# Designing a minibinder for the pksF carrier domain

A tyrosine sits at the heart of this site, with a hydrophobic patch to one side and charged residues around the rim. The target is the carrier domain of the reducing polyketide synthase pksF from Alternaria solani.

Target sequence: QATDIVVEAIQTQLSSLLVVSKDDIDSQRAIYRYGVDSLVAVEMRNWFSKAIGADVGTADIMSDISIWLLAVKVAGKS

Starting minibinder, 91 residues: SLPEKRMLNMLEKAHSLYKKGKFDELDEALIKAGQSGLTLEGYTKFSIFRKKDKLIMSFRDKKGKKKKVVADFKKEGAEDMLNKIKKEANQ

Predicted structure:
Amino acid sequence: QATDIVVEAIQTQLSSLLVVSKDDIDSQRAIYRYGVDSLVAVEMRNWFSKAIGADVGTADIMSDISIWLLAVKVAGKS
Amino acid sequence: SLPEKRMLNMLEKAHSLYKKGKFDELDEALIKAGQSGLTLEGYTKFSIFRKKDKLIMSFRDKKGKKKKVVADFKKEGAEDMLNKIKKEANQ
Repeated sequence: QATDIVVEAIQTQLSSLLVVSKDDIDSQRAIYRYGVDSLVAVEMRNWFSKAIGADVGTADIMSDISIWLLAVKVAGKS
Repeated sequence: SLPEKRMLNMLEKAHSLYKKGKFDELDEALIKAGQSGLTLEGYTKFSIFRKKDKLIMSFRDKKGKKKKVVADFKKEGAEDMLNKIKKEANQ
């Protein structure tokens, strides 16, 4: 359940950052597949730190892992 | 301008790949375009991807306001897409 909460939080934050519908953010896809730049990665890192309390590097944010797997890792850290 | 020509070249490649049905290559081209940080006259694109037949691009205008352009590969050629982007950027 913690993983599901983190997935939804990531989807909501990306929806806000990218100005897209939350329904457009597929948890089985990696973030980089939304054609995002390094500034978005930095914004996500800062958000993880401030809103979630998780230290997530930009390399992990832009890696090939899905949003769901990223959420598993983050839920395990919090 | 050079940034405009680079944007048009990217859109032409994407549209060509769409018409050929090469959707994985199209998606890779958009991923690379997103990572390259393409800009156009005072605004900065920060996301570009495909959802089915639509191109979705998000950017900040000169005032820092976030905006989105949605274009339809079935109905719009690369120049039409560029003109839509330029029109939204000038608001």

That tyrosine is the target's Tyr34. The binder's strand 1 forms backbone hydrogen bonds with it and its neighbor Gly35, while helix 2 and strands 2 and 3 supply surrounding contacts. All structures and outcomes here are computed, with nothing measured in a laboratory.

Each design makes one substitution in the template, the best binder so far, and is compared with it.

## Helix 2 and strand 1

Design 1. The binder's Gly34, in helix 2, just grazes the target's Gly35, Val36 and Asp37. What does G34E do?

Prediction: The substitution is computed to be highly unfavorable, and no reliable pose emerges. Glutamate probably crowds this loop and brings a negative charge near the target's Asp37.

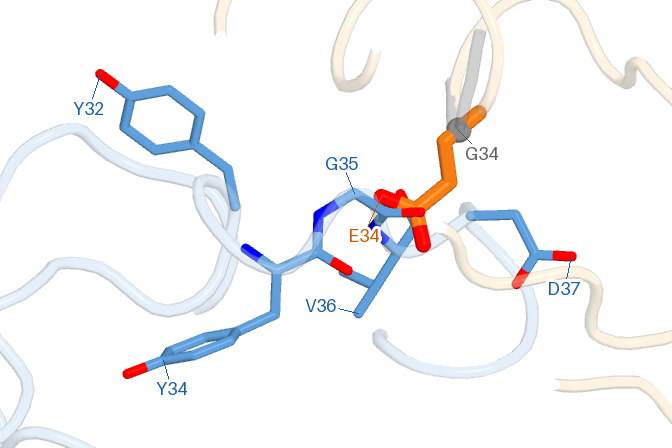
G34E laid onto the template's pose near target Gly35, Val36 and Asp37, with the old side chain gray, the new one orange and target residues blue. Here and below, any dashes link polar atoms that lie close in one sampled model; the description keeps to bonds found in a majority of the models.

Design 2. Asp27, also in the binder's helix 2, hardly reaches the target's Arg33. How does D27E fare?

Prediction: It is predicted to boost binding greatly, and Glu27 enters the template. The new side chain forms salt bridges with the target's Arg29 and Arg33, likely because one extra methylene puts its charge within reach. The binder's Arg60 also trades target Glu43 for Asp37, and its Phe46 gains a backbone hydrogen bond with that aspartate.

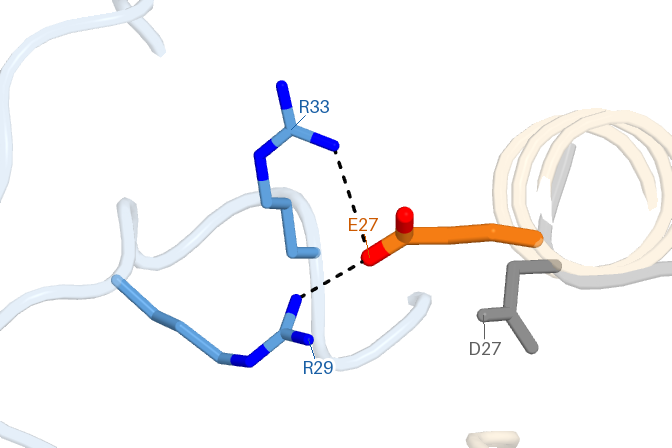
D27E with target Arg29 and Arg33.

Design 3. On strand 1, the binder's Lys51 forms a salt bridge with the target's Asp24. What follows from K51H?

Prediction: The modelled interface deteriorates sharply. Histidine lies against target Asp24 and hydrogen-bonds to it, but a mostly neutral ring seems a poor replacement for a full charge. The binder's Arg60 also switches back to target Glu43.

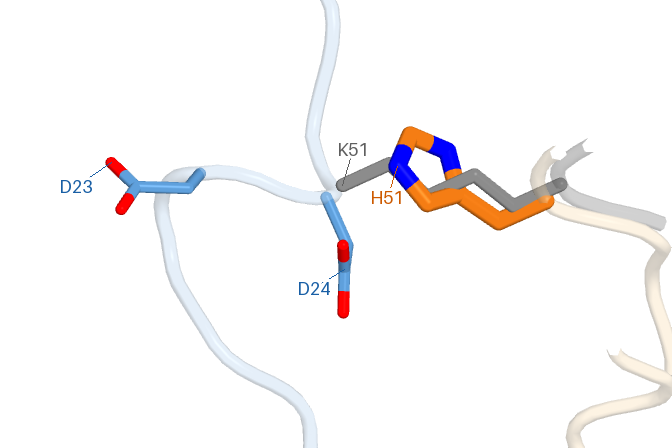
K51H with target Asp23 and Asp24.

Design 4. The binder's Gly34 lightly touches the target loop from Gly35 to Asp37. What happens with G34H?

Prediction: Binding is predicted to diminish greatly. Histidine presses on all three loop residues and hydrogen-bonds to the backbone of target Gly35, but the pose shifts and the binder's Phe46 loses its hold on target Leu18, Asp37 and Val40. Together with G34E, this suggests there is little room for a side chain.

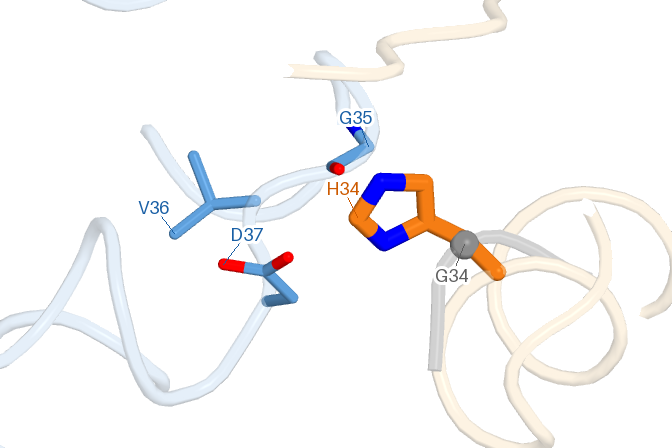
G34H with target Gly35, Val36 and Asp37.

## The sheet near the target's Leu18 and Asp24

Design 5. The binder's Ser58, on strand 2, hydrogen-bonds to the backbone of the target's Leu18. What is the effect of S58K?

Prediction: The change is computed to be very unfavorable, leaving no dependable pose. A short hydroxyl side chain suits a close approach to backbone, and lysine is probably too long for the space.

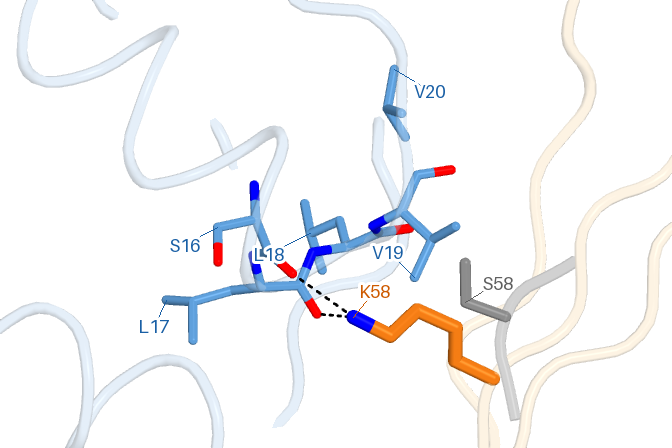
S58K with the target stretch from Ser16 to Val20.

Design 6. The binder's Lys51 pairs with the target's Asp24. How does the interface respond to K51Y?

Prediction: The modelled interface deteriorates badly. Tyrosine rests on target Asp24 without a salt bridge, and the binder's Arg60 lets go of target Asp37 and Leu39. Both rings tried at position 51 give up the positive charge, which is the likely common cause.

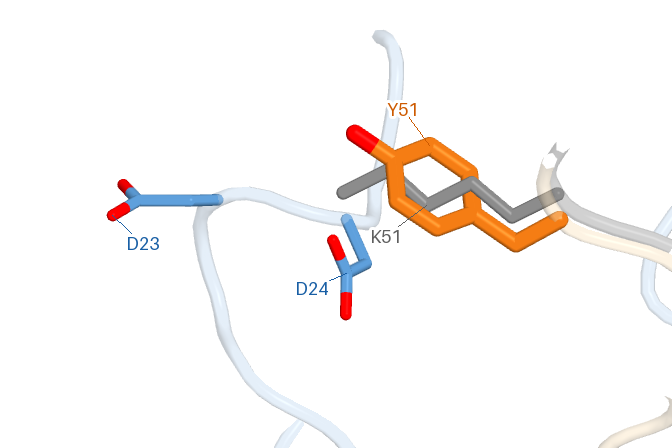
K51Y with target Asp23 and Asp24.

Design 7. Ser47, on the binder's strand 1, hydrogen-bonds to the backbone of the target's Tyr34. What does S47E bring?

Prediction: It is predicted to diminish binding severely, and the complex has no convincing pose. Glutamate would presumably force a larger, charged group in among the target's Leu18 and nearby backbone carbonyls.

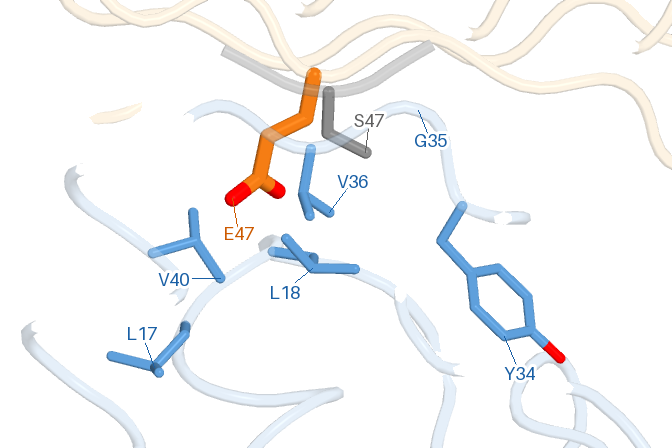
S47E laid onto the template's pose near target Leu18, Tyr34, Gly35 and Val36.

## Across strands 1 and 2

Design 8. On strand 2, the binder's Arg60 forms a salt bridge with the target's Asp37 and leans on its Leu39. What comes of R60T?

Prediction: The substitution is computed to be roughly neutral, so the template keeps arginine. Threonine makes no lasting target contact. However, the binder's Lys45 now forms a salt bridge with target Glu43 and a hydrogen bond with target Asp37, which may offset the loss.

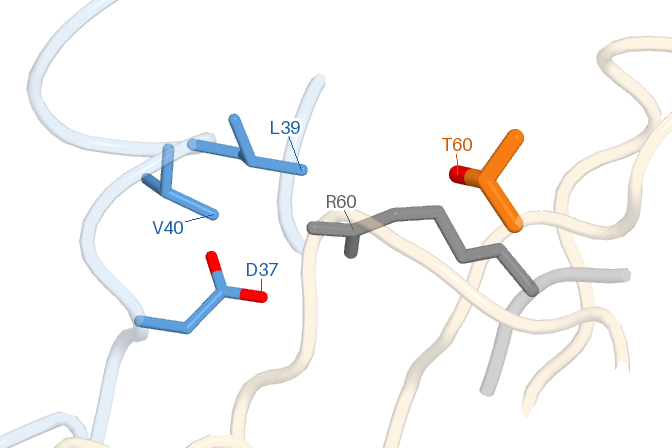
R60T with target Asp37, Leu39 and Val40.

Design 9. The binder's Ile56, on strand 2, brushes the target's Val20 and Asp24. How does I56V compare?

Prediction: The modelled interface deteriorates, though less than in the earlier losses. Valine skims only target Val20. Removing a methyl group may leave this edge less well filled, although such faint contacts explain little.

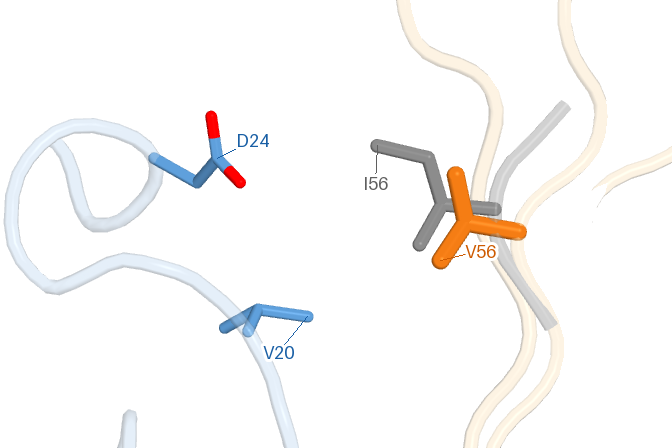
I56V with target Val20 and Asp24.

Design 10. The binder's Ser47 offers its hydroxyl to the backbone of the target's Tyr34. What results from S47L?

Prediction: Leucine is computed to be strongly unfavorable. It nestles against target Leu18, Val20 and Tyr34, yet the binder's Phe46 loses target Leu18 and Val40, and its Arg60 loses the salt bridge to target Asp37. The added bulk appears to disturb neighboring contacts even though its chemistry matches the patch.

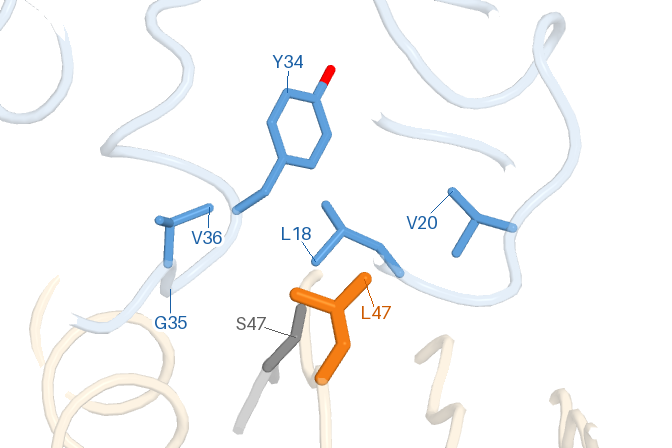
S47L with target Leu18, Val20 and Tyr34.

Design 11. Lys45, on the binder's strand 1, has no persistent contact with the target in the template. What does K45L do?

Prediction: A large boost in binding is predicted, and Leu45 joins Glu27 in the template. Leucine makes no persistent target contact either, and the only addition is the binder's Ser47 settling against target Leu18. The contacts do not account for so large a gain; leucine may help the strand hold its shape.

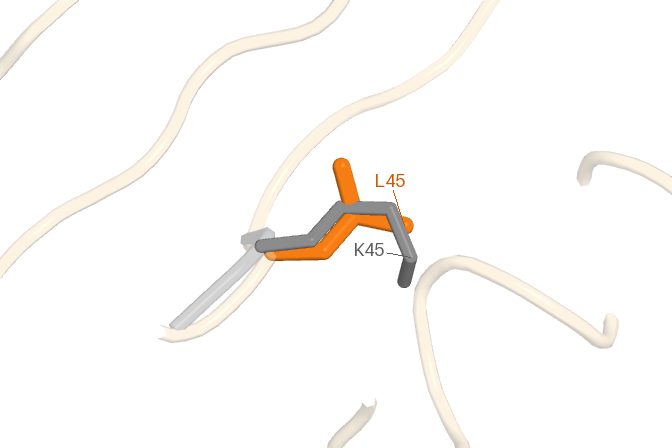
K45L, with no target residue close enough to be drawn.

## Strand 2 and the acidic rim

Design 12. The binder's Arg60 still engages the target's Asp37 and Leu39. How does R60Y fare?

Prediction: The modelled interface deteriorates steeply. Tyrosine only grazes target Asp37, Leu39 and Glu43. The lost charge probably matters more than it did with R60T, since this template has no Lys45 to compensate.

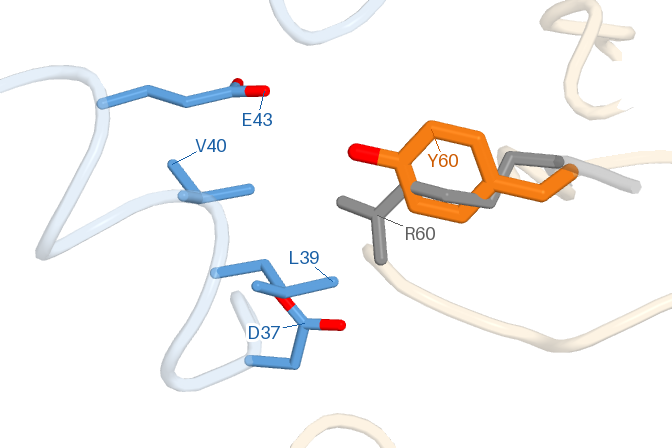
R60Y with target Asp37, Leu39 and Glu43.

Design 13. The binder's Ile56 makes glancing contact with the target's Val20 and Asp24. What happens with I56F?

Prediction: The modelled interface is essentially unchanged, and isoleucine stays. Phenylalanine lies against target Asp24 while the binder's Phe49 loses that same contact, so one ring seems simply to replace the other.

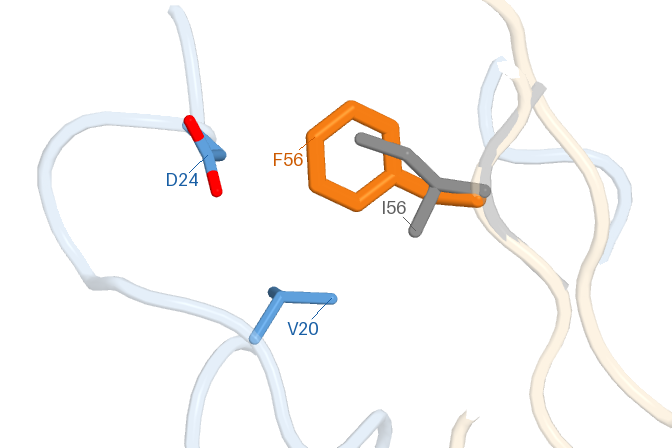
I56F with target Val20 and Asp24.

Design 14. The binder's Arg60 combines a salt bridge to target Asp37 with packing against target Leu39. What follows from R60L?

Prediction: It is predicted to diminish binding substantially. Leucine scarcely reaches target Leu39 and cannot pair with an acid. The results at position 60 fit a need for a positive charge nearby, though threonine was tried in a different template, so residue shape could also matter.

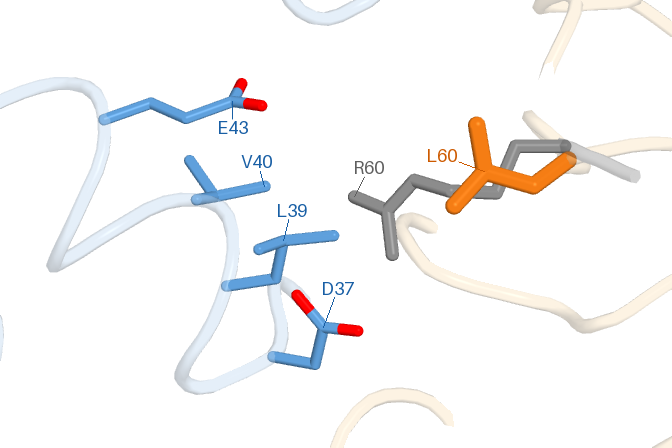
R60L with target Asp37, Leu39 and Glu43.

## Strand 1 beside the target's Tyr34

Design 15. The binder's Phe49 rests on the target's Val20, Asp24 and Tyr34. What is the effect of F49Y?

Prediction: Predicted binding holds about level, and the template retains phenylalanine. Tyrosine keeps all three contacts and adds a hydrogen bond to target Asp24. That bond may do little more than replace bonds to water.

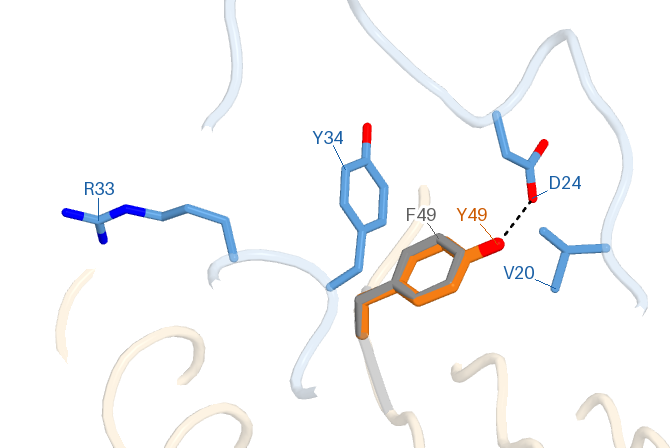
F49Y with target Val20, Asp24 and Tyr34.

Design 16. The binder's Ser47 now touches the target's Leu18 as well as hydrogen-bonding to the backbone of its Tyr34. How does S47G compare?

Prediction: Glycine is computed to make little difference, so serine remains. It only skims the target, while the binder's Ser58 picks up contact with target Leu18. Given the glutamate and leucine results, small size seems more important at position 47 than the hydrogen bond.

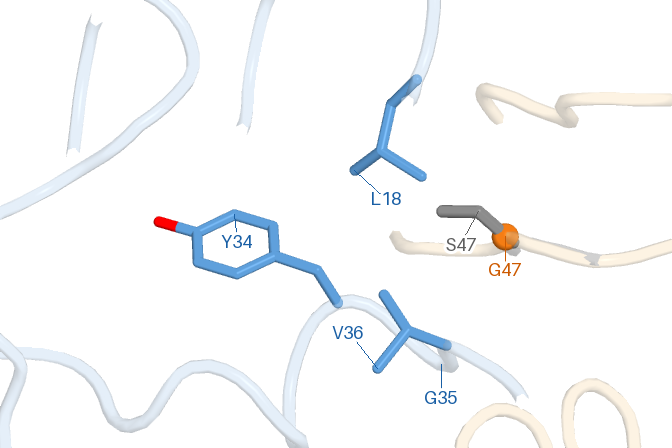
S47G with target Leu18, Tyr34, Gly35 and Val36.

Design 17. The ring of the binder's Phe49 spans the target's Val20, Asp24 and Tyr34. What does F49R do?

Prediction: The outcome is computed to be highly unfavorable, with no trustworthy pose. Arginine could in principle pair with target Asp24, but the tolerance of tyrosine suggests that the aromatic ring is what this patch needs.

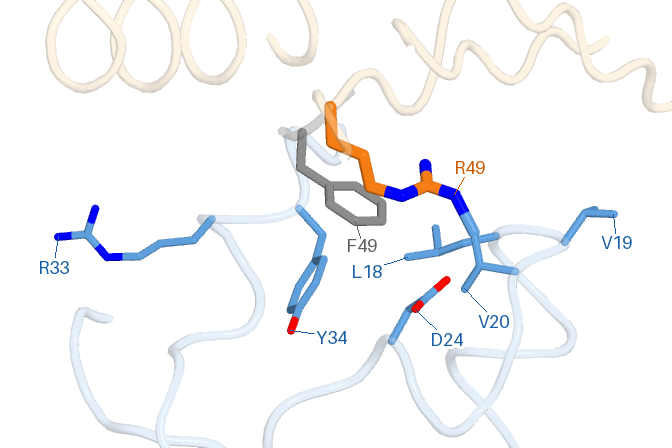
F49R with target Val20, Asp24, Arg33 and Tyr34.

## The assembled interface

The best design overall is design 11, carrying D27E and K45L. Its interface is modelled with confidence and is computed to be far more favorable than that of the starting binder.

Final sequence: SLPEKRMLNMLEKAHSLYKKGKFDELEEALIKAGQSGLTLEGYTLFSIFRKKDKLIMSFRDKKGKKKKVVADFKKEGAEDMLNKIKKEANQ

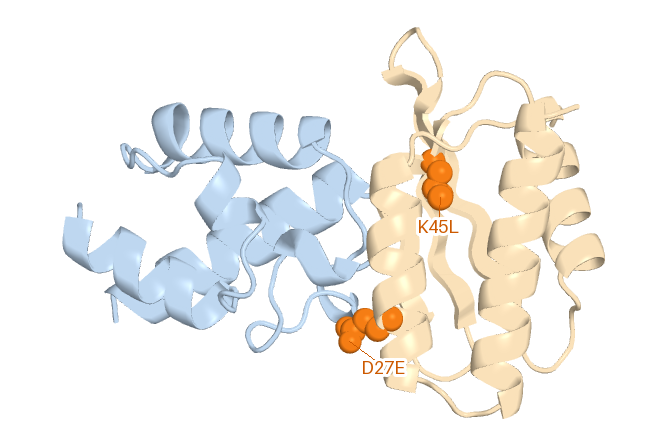
The whole final complex, with the target pale blue, the binder pale orange and side chains that differ from the start as orange spheres.

The predictions favor a binder whose strand 1 fits closely against the target, with backbone hydrogen bonds from binder Ile48 to target Tyr34 and Gly35, and from binder Phe46 to target Asp37. Binder position 49 wants an aromatic ring over target Val20 and Tyr34. Binder Phe46 also covers target Leu18 and Val40, and binder Ile31 rests on target Tyr32 and Arg33, though neither was varied.

Around the rim, the predictions favor complementary charges with enough reach: binder Glu27 for target Arg29 and Arg33, binder Lys51 for target Asp24, and binder Arg60 for target Asp37. Leucine is preferred to lysine at binder position 45, for reasons the contacts leave open.

Where the chains come closest, small binder residues are favored: glycine at 34, serine or glycine at 47, and serine at 58. The changes to avoid are adding bulk at those positions, shortening Ile56, replacing the ring at 49 with arginine, and removing a rim charge when no neighbor can take over.